Side-chain replacements in a minibinder against a bacterial acetyltransferase

A tryptophan, set in a helix among leucines and a glutamine, is the landmark of the site considered here. The target is a bacterial acetyltransferase of the ribosomal protein N-acetylase type, and the sequence shown may be one domain of it.

Target sequence: MVVEGAKVDIRKSNISEIRHSDIDDIIAIKNIYSQPSCYSGTLQHPFPSLQRWQKRLSDLPENFHSLVAIIDGVVAGQIGMEVMSNPRRKHVANIGMAVDEKYQGLGVGEALVKAMVELAHNWLAIRRIELEVYTDNHAAIALYKRNGFIIEGEARDYAFRGGEYVDAFIMANVKES

The binder is a minibinder of 79 residues with three helices.

Starting sequence: GDEEKAELTARIRDIADRVEAHKDQDPSLGDLARILRGLARYVEAPGFNDPTLLLNLQIPVIMLEADTNGYEAAVAAAQ

Predicted complex (target, then binder):
């Protein structure tokens, strides 16, 4: 199923489709997130606060959107978006994505980001899309910058990775009026 | 179906046990474990029968599992 109203120009000939996830995708998505390069936290915080988890779970059907990219019938990557449940922040969403290691470097991540930004800004009335990315992930930072994300801050010792604490950038794409 | 609900419930409880094992280093993980066990009971309830809700809960649970894997890998690397 093509994402309604969001038409992404997939210039890489390998990607046949970007669509909403369905139940048949669950095993493939799980396998992607089990890969070491995909551990880096798709949520704003590795272990969100108690109150945030409670609210997220009560509102999930309306506040969560997931897209997958398909190459030759295989799920090559996934992007998820959580819309903030606070009534005064309903125009804000956070995203996280993972690309299967076998399909990295093929434009999958950029295609997913473009599709989610289009859906968020033009169909879901989201004005502000937030993300966190490790400061040493130069490829992802460049990808986000090409797609309208700006670094707004740096979270020192954001996460524990490989036995060391690592910093993350806080980036956002705010829709121009 | 009942099989998807049972599998999701088991996954949620496994994550709860794993995060609770680290509560001495981060007490909030004990609180998270308590929340996750409450979620497992919610999913088991007869009122949790919407296929869309089931799908939309499974993906965030997968993402939380990945965060748990990453945390445990980081702890192992530090030892």
């Amino acid at each position: 199923m093509v994402v309604e109203g969001a038409k992404v120009d997939i210039r890489k000939s390998n990607i046949s489709e970007i669509r909403h996830s369905d139940i048949d995708d669950i095993i493939a998505i799980k396998n992607i997130y089990s890969q070491p390069s995909c551990y880096s936290g798709t949520l704003q915080h590795p272990f969100p606060s108690l109150q945030r988890w409670q609210k997220r779970l009560s509102d999930l059907p309306e506040n969560f959107h997931s897209l997958v990219a398909i190459i030759d019938g295989v799920v090559a990557g996934q992007i998820g978006m959580e819309v903030m449940s606070n009534p005064r922040r309903k125009h804000v969403a956070n995203i996280g994505m993972a690309v299967d290691e076998k399909y990295q470097g093929l434009g999958v991540g950029e295609a997913l980001v473009k599709a989610m930004v289009e859906l968020a800004h033009n169909w879901l009335a989201i004005r502000r899309i937030e993300l966190e990315v490790y400061t040493d992930n130069h490829a992802a930072i460049a990808l986000y910058k090409r797609n309208g994300f700006i670094i707004e801050g740096e979270a020192r010792d954001y996460a524990f990775r490989g036995g060391e604490y690592v910093d993350a950038f806080i980036m956002a794409n705010v829709k121009e009026s | 179906g009942d099989e998807e609900k049972a599998e999701l419930t088991a996954r949620i409880r496994d994550i709860a046990d794993r995060v609770e094992a680290h509560k001495d280093q981060d007490p909030s993980l004990g609180d998270l474990a308590r929340i996750l066990r409450g979620l497992a009971r919610y999913v088991e309830a007869p009122g949790f029968n919407d296929p869309t809700l089931l799908l939309n809960l499974q993906i965030p649970v997968i993402m939380l599992e990945a965060d748990t894997n990453g945390y445990e890998a980081a702890v192992a690397a530090a030892q």

All structures and binding outcomes described here come from computation, and none has been measured. At the start, the binder's third helix supplies most of the interface, meeting target I26, I29, Y33, W53 and F64 and extending to target F160 through G163. Its second helix lies against target F47, L50, Q54 and L57. Each variant is made from the baseline, meaning the best design so far, and is compared with it.

The first variant is I35L, in the binder's second helix, where the isoleucine touches target L50 and Q54. Predicted binding is essentially unchanged. The leucine keeps both partners and also reaches target W53, so the position seems to accept either shape of aliphatic side chain. The starting design remains the baseline.

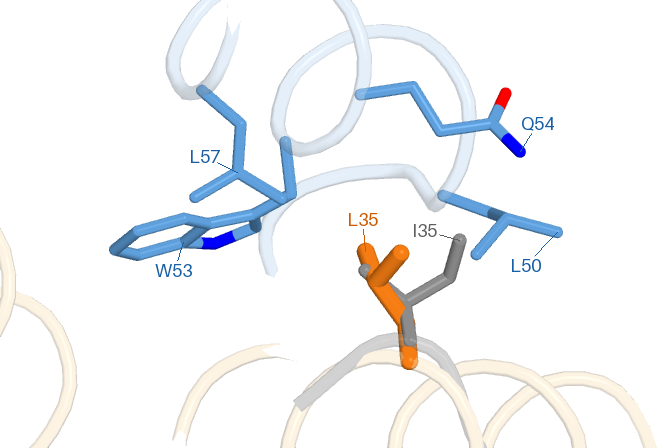
Binder replacement I35L, with the old side chain in gray, the new one in orange, and target L50, W53, Q54 and L57 in blue. Here and below, any dashes link polar atoms that lie close in one sampled model; the discussion ignores those that don't recur across predictions.

A78V alters an alanine near the binder's C terminus that rests against target G163. The replacement is predicted to weaken binding and is dropped. The variant cannot be placed reliably on the target, so its contacts offer no explanation. Valine's branched side chain may fit poorly against the glycine backbone, or may destabilize the end of the helix.

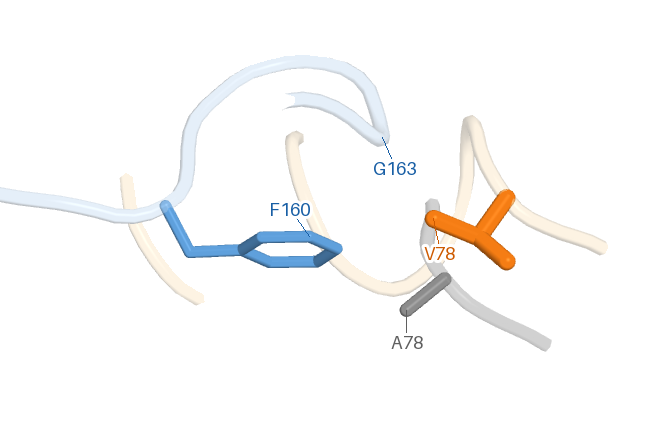
Binder replacement A78V beside target F160 and G163.

I59L changes a residue of the third helix that sits among target I26, I29 and F64. Affinity is expected to fall sharply, and the isoleucine stays. No dependable bound arrangement emerges for this variant. Since the two side chains are isomers, the likely issue is shape: this hydrophobic patch appears to prefer a branch next to the backbone.

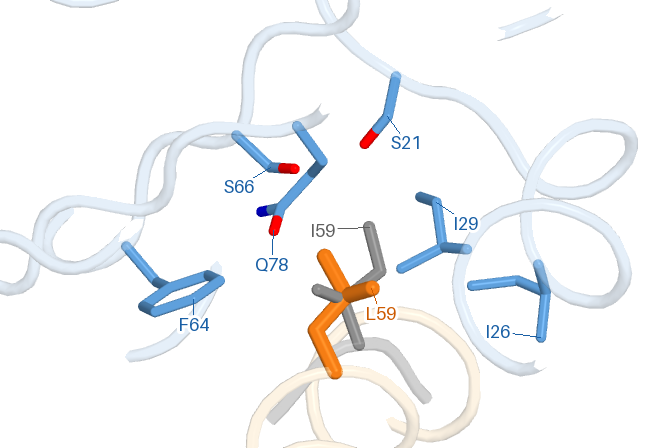
Binder replacement I59L with target I26, I29, F64 and neighboring residues.

In A66F, the residue replaced is a third-helix alanine lying against target Y33. This variant is predicted to weaken binding greatly and is set aside. Its position on the target is too uncertain for contacts to be read. Aromatic rings often pair well, but they need room, and a phenyl group here may hold the helix away from the surface.

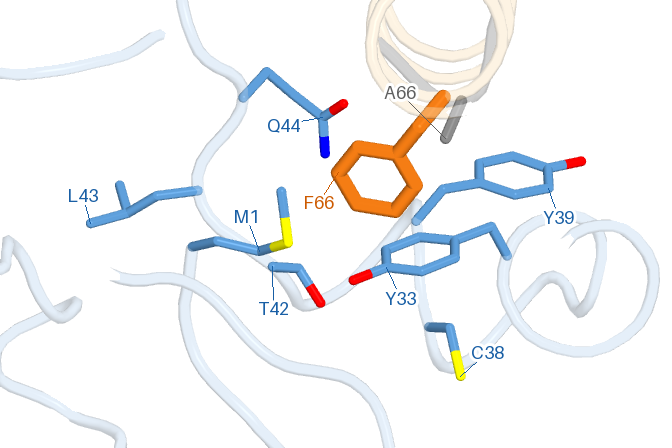
Binder replacement A66F near target Y33, C38, Y39 and T42.

L57I+T68V combines replacements in the third helix. Binder L57 touches target L60, while binder T68 only grazes target F47. The pair is expected to enhance affinity, and it becomes the baseline. Binder I57 now meets target P61, V68 brushes target L50, and the whole binder shifts. Binder S28 gains contact with target Q51 and a backbone hydrogen bond to target Q54, and binder L29 reaches target L50. Meanwhile binder L32, I35 and L39 leave target F47, L50 and L57, respectively. The benefit may come from this reseating, but the variant does not show which replacement is responsible.

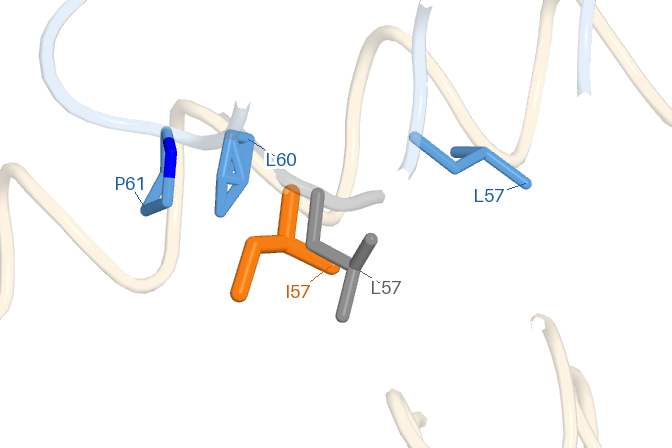
Binder replacement L57I with target L57, L60 and P61.

S28Q replaces the second-helix serine that now touches target Q51 and bonds through its backbone to target Q54. Expected affinity stays about level, and the baseline keeps its serine. The glutamine still meets target Q51, but the hydrogen bond is absent, which suggests that this bond contributes little on balance.

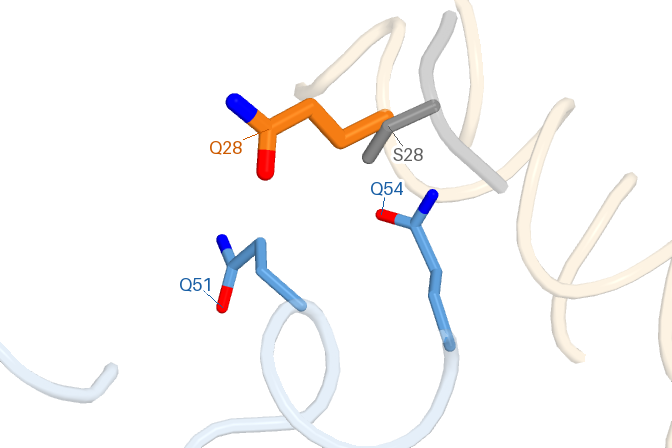
Binder replacement S28Q alongside target Q51 and Q54.

One helical turn along, L32V changes a leucine that in the baseline lies against target L50, W53 and Q54. Binding is predicted to weaken, so the leucine is retained. The valine makes only glancing contact with target F47 and P48. Binder L29 and D67 pick up target F47 and P46, respectively, while binder S28 loses target Q51 and Q54, and binder L55 loses target I23. Valine is probably too short to reach the tryptophan's helix, and the interface seems to settle less favorably as a result.

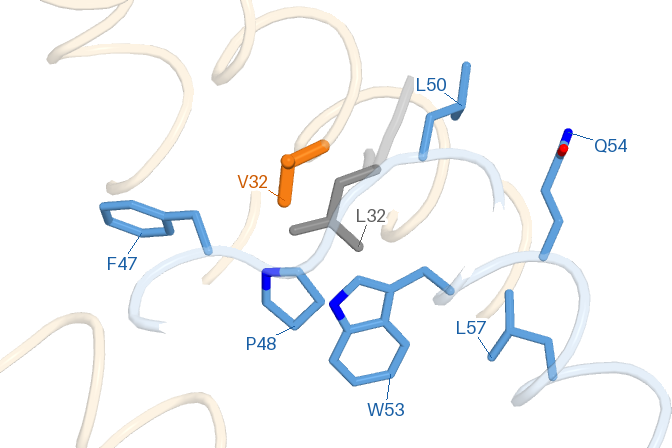
Binder replacement L32V with target F47, P48, L50, W53 and Q54.

R11I+L32K involves the same leucine, with its contacts to target L50, W53 and Q54, and a first-helix arginine that touches the similarly charged target K30. The combination is expected to reduce affinity severely and is not carried forward. There is no trustworthy bound structure to inspect. Putting a charged lysine against a largely nonpolar surface is a plausible cause, although its effect cannot be separated from that of R11I.

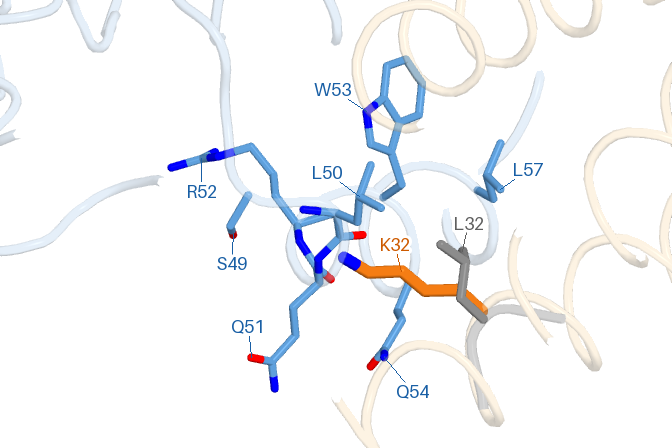
Binder replacement L32K, with the variant overlaid on the earlier design's pose, near target L50, W53, Q54 and L57.

P60V replaces a proline inside the third helix that contacts target F64. It is predicted to strengthen binding and joins the baseline. The valine keeps target F64 and adds target W53 and P61. Binder Y42 and L53 both gain contact with target L60, while binder D67 loses target F47. Two effects may cooperate: valine bridges the target's aromatic side chains, and it restores the backbone amide hydrogen that proline lacks, which could allow a more regular helix.

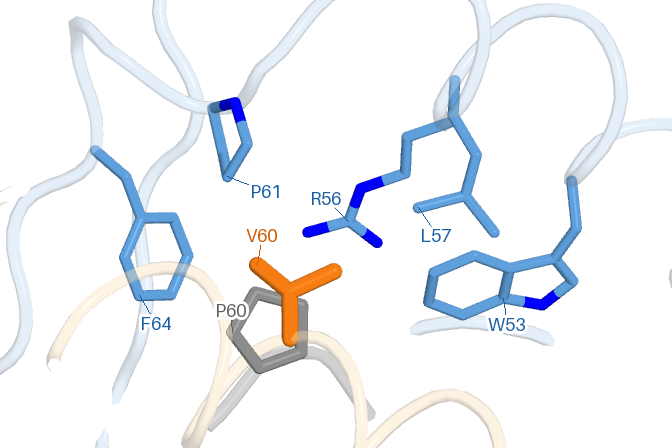
Binder replacement P60V among target W53, P61 and F64.

L53Y concerns a binder leucine early in the third helix, lying along the target loop of L60, P61 and E62. A large loss of affinity is predicted, and the baseline stands. The tyrosine keeps target P61 and E62 but gives up L60, and binder N56 gains a hydrogen bond to the backbone of target F64. A flat, polar-tipped ring probably fits this loop less well than leucine, and the added bond does not appear to compensate.

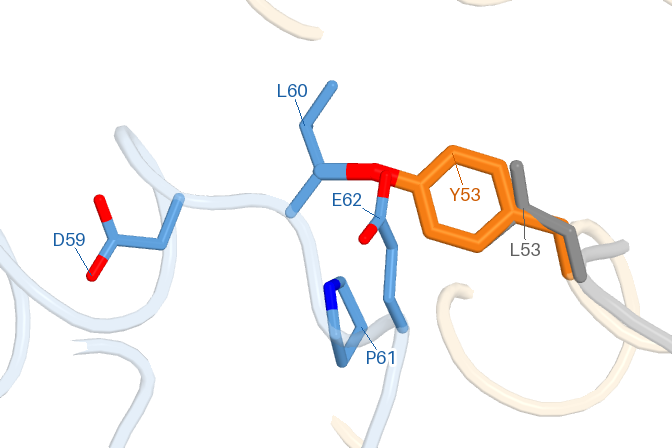
Binder replacement L53Y beside target D59, L60, P61 and E62.

Q58W exchanges a third-helix glutamine that leans on target I26. The replacement is expected to reduce affinity and is discarded. Tryptophan also touches target I26, but binder I59 loses its own contact with that residue, and binder L32 loses target L50. The large ring seems to occupy the surface at the expense of a well-fitted neighbor.

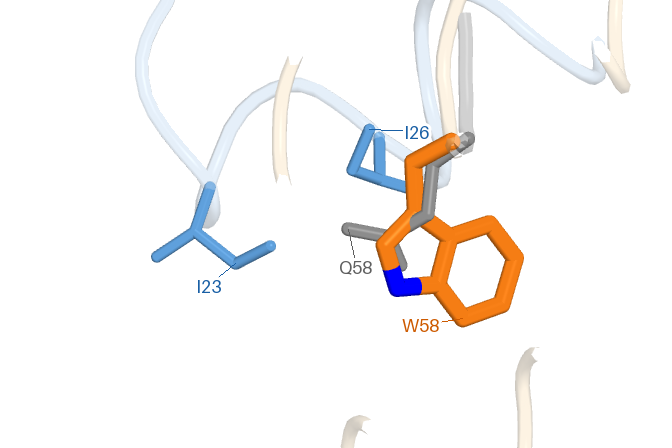
Binder replacement Q58W with target I23 and I26.

A66Q returns to the binder alanine facing target Y33. Predicted binding is much weaker, and alanine is kept. The glutamine touches target Y33 and Y39 and forms a hydrogen bond to the backbone of target C38, so the contacts alone do not explain the loss. Taken with A66F, the result suggests that extra bulk is costly here whether it is polar or nonpolar.

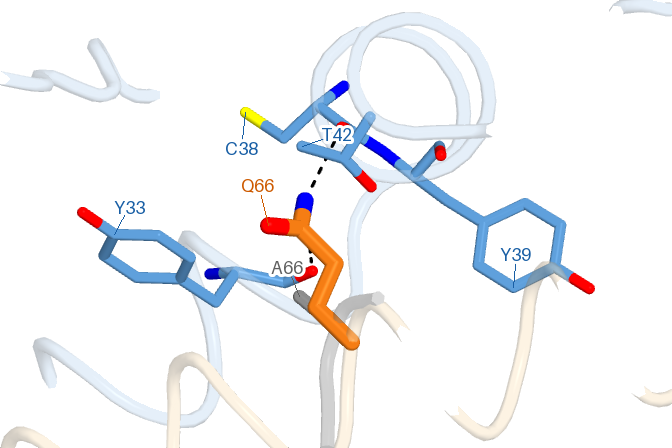
Binder replacement A66Q with target Y33, C38, Y39 and T42.

I59L+I62V alters isoleucines a turn apart. Binder I59 contacts target I26, I29 and F64, and binder I62 contacts target I26, I29, K30 and Y33. Together the replacements are predicted to weaken binding, and neither is adopted. Binder L59 keeps the same partners, V62 no longer reaches target I26, and binder N56 gains a hydrogen bond to the backbone of target F64. A poorer fit of leucine would agree with the earlier I59L variant, but the baseline has since changed, and the share due to I62V is unknown.

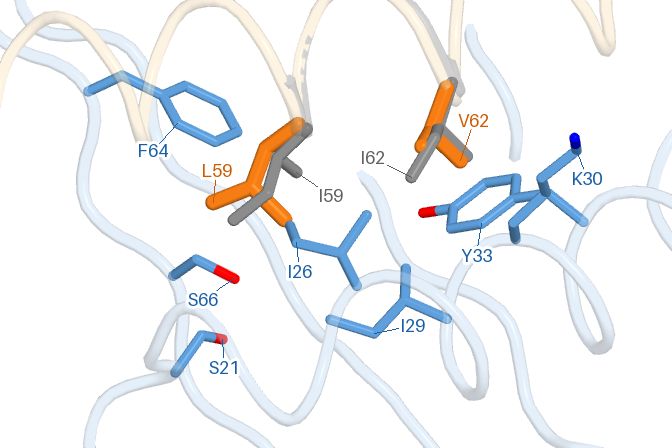
Binder replacements I59L+I62V with target I26, I29, K30, Y33 and F64.

D26V+A66I changes a binder loop aspartate that hydrogen-bonds to target Q51, along with the alanine against target Y33. Affinity is expected to drop steeply, leaving the baseline as it is. The valine has no persistent contact with the target, and the isoleucine touches target Y33 and Y39. The lost hydrogen bond may matter, and crowding at binder position 66 would be consistent with both earlier replacements there.

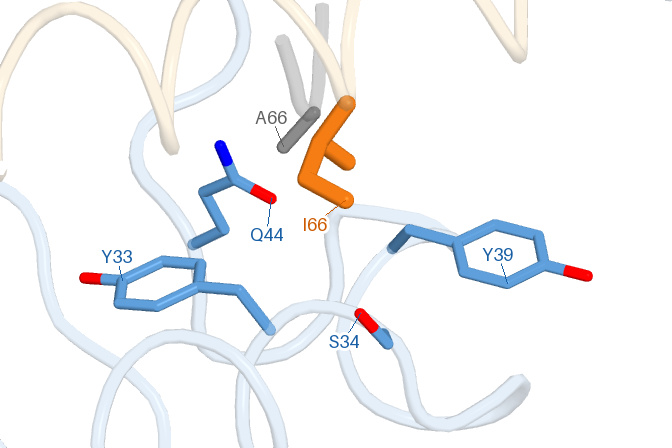
Binder replacement A66I near target Y33, S34, Y39 and Q44.

R11D replaces the first-helix arginine whose positive charge lies close to that of target K30. The variant is expected to enhance affinity and becomes the baseline. The aspartate forms a salt bridge with the lysine, and turning repulsion into attraction is the likely source of the gain. Farther away, binder D67, V75 and A77 gain contact with target F47, F160 and G162, respectively. Binder S28 loses its backbone bond to target Q54, and binder L32 loses target L50.

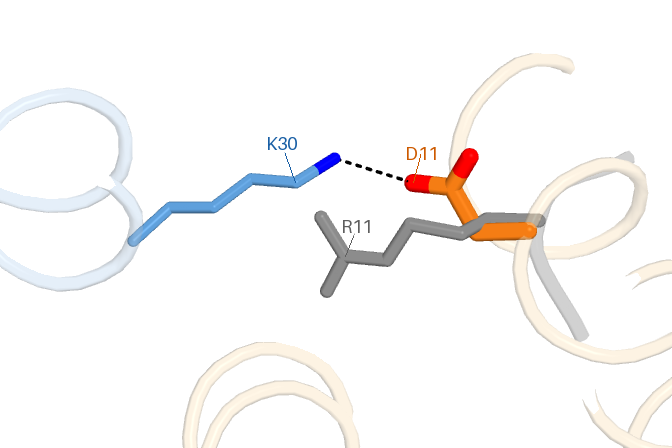
Binder replacement R11D beside target K30.

I57L restores the starting residue at a binder position where isoleucine touches target P61. No appreciable change in binding is predicted, and isoleucine stays in the baseline. Leucine makes the same contact. This hints that T68V mattered more in the earlier pair, although that replacement is not examined alone and the surrounding sequence now differs.

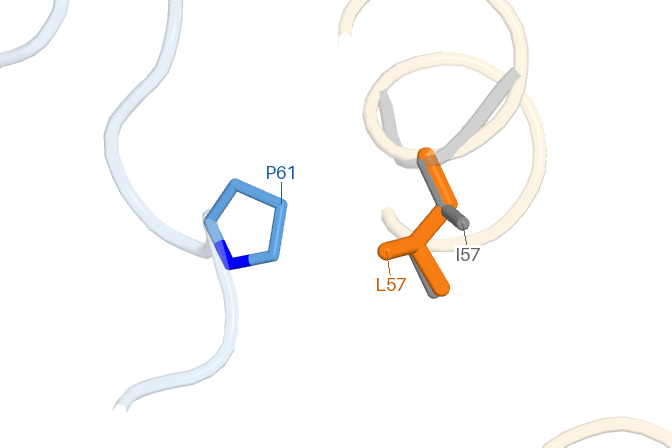
Binder replacement I57L next to target P61.

L39V+A77Y changes a second-helix leucine that skims target L60 and a third-helix alanine that rests on target G162. The pair is predicted to weaken binding substantially and is not kept. The valine meets target L57, the tyrosine stays on target G162, and the binder moves. Binder I35 gains target W53, but binder I35 and L36 both lose target L57, and binder L29 loses target L50. A bulky ring on the glycine loop may lever the binder aside, or the shorter valine may reseat the second helix.

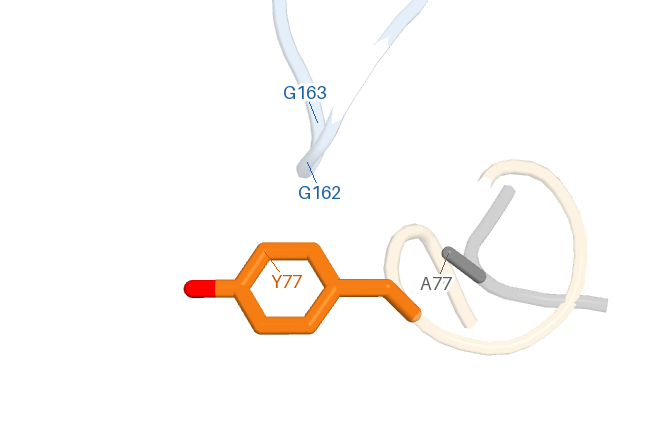
Binder replacement A77Y with target G162 and G163.

The best design overall is R11D+L57I+P60V+T68V. It is predicted to bind far more strongly than the starting design, and its interface is modelled with confidence.

Final sequence: GDEEKAELTADIRDIADRVEAHKDQDPSLGDLARILRGLARYVEAPGFNDPTLLLNIQIVVIMLEADVNGYEAAVAAAQ

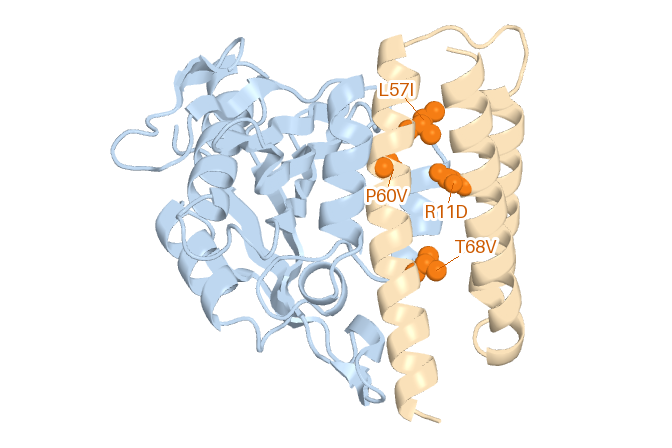
The final complex, with the target in pale blue, the binder in pale orange, and side chains that differ from the start as orange spheres.

The predictions favor a binder whose third helix presents closely fitted, medium-sized hydrophobic side chains. Binder I59 and I62 cover target I26 and I29, M63 spans target Y33, W53 and F64, and valine in place of proline at binder position 60 links target W53, P61 and F64. Leucine suits binder position 53, along the target's L60 loop, and position 32, against target W53. Opposite target K30, the preferred residue at binder position 11 is aspartate. Binder positions 35 and 57 accept either leucine or isoleucine, while valine at 68 has support only as part of a pair.

The predictions disfavor anything tried that is larger than alanine at binder position 66, facing target Y33. Alanine is also the safer choice at binder positions 77 and 78, beside the target's glycines, though the evidence at 77 comes from a paired replacement. Other changes to avoid in the binder are aromatic bulk at 53 or 58, leucine at 59, and a shorter or, less certainly, a charged side chain at 32. Across these variants, matching shape and charge does more for predicted affinity than adding contacts or hydrogen bonds.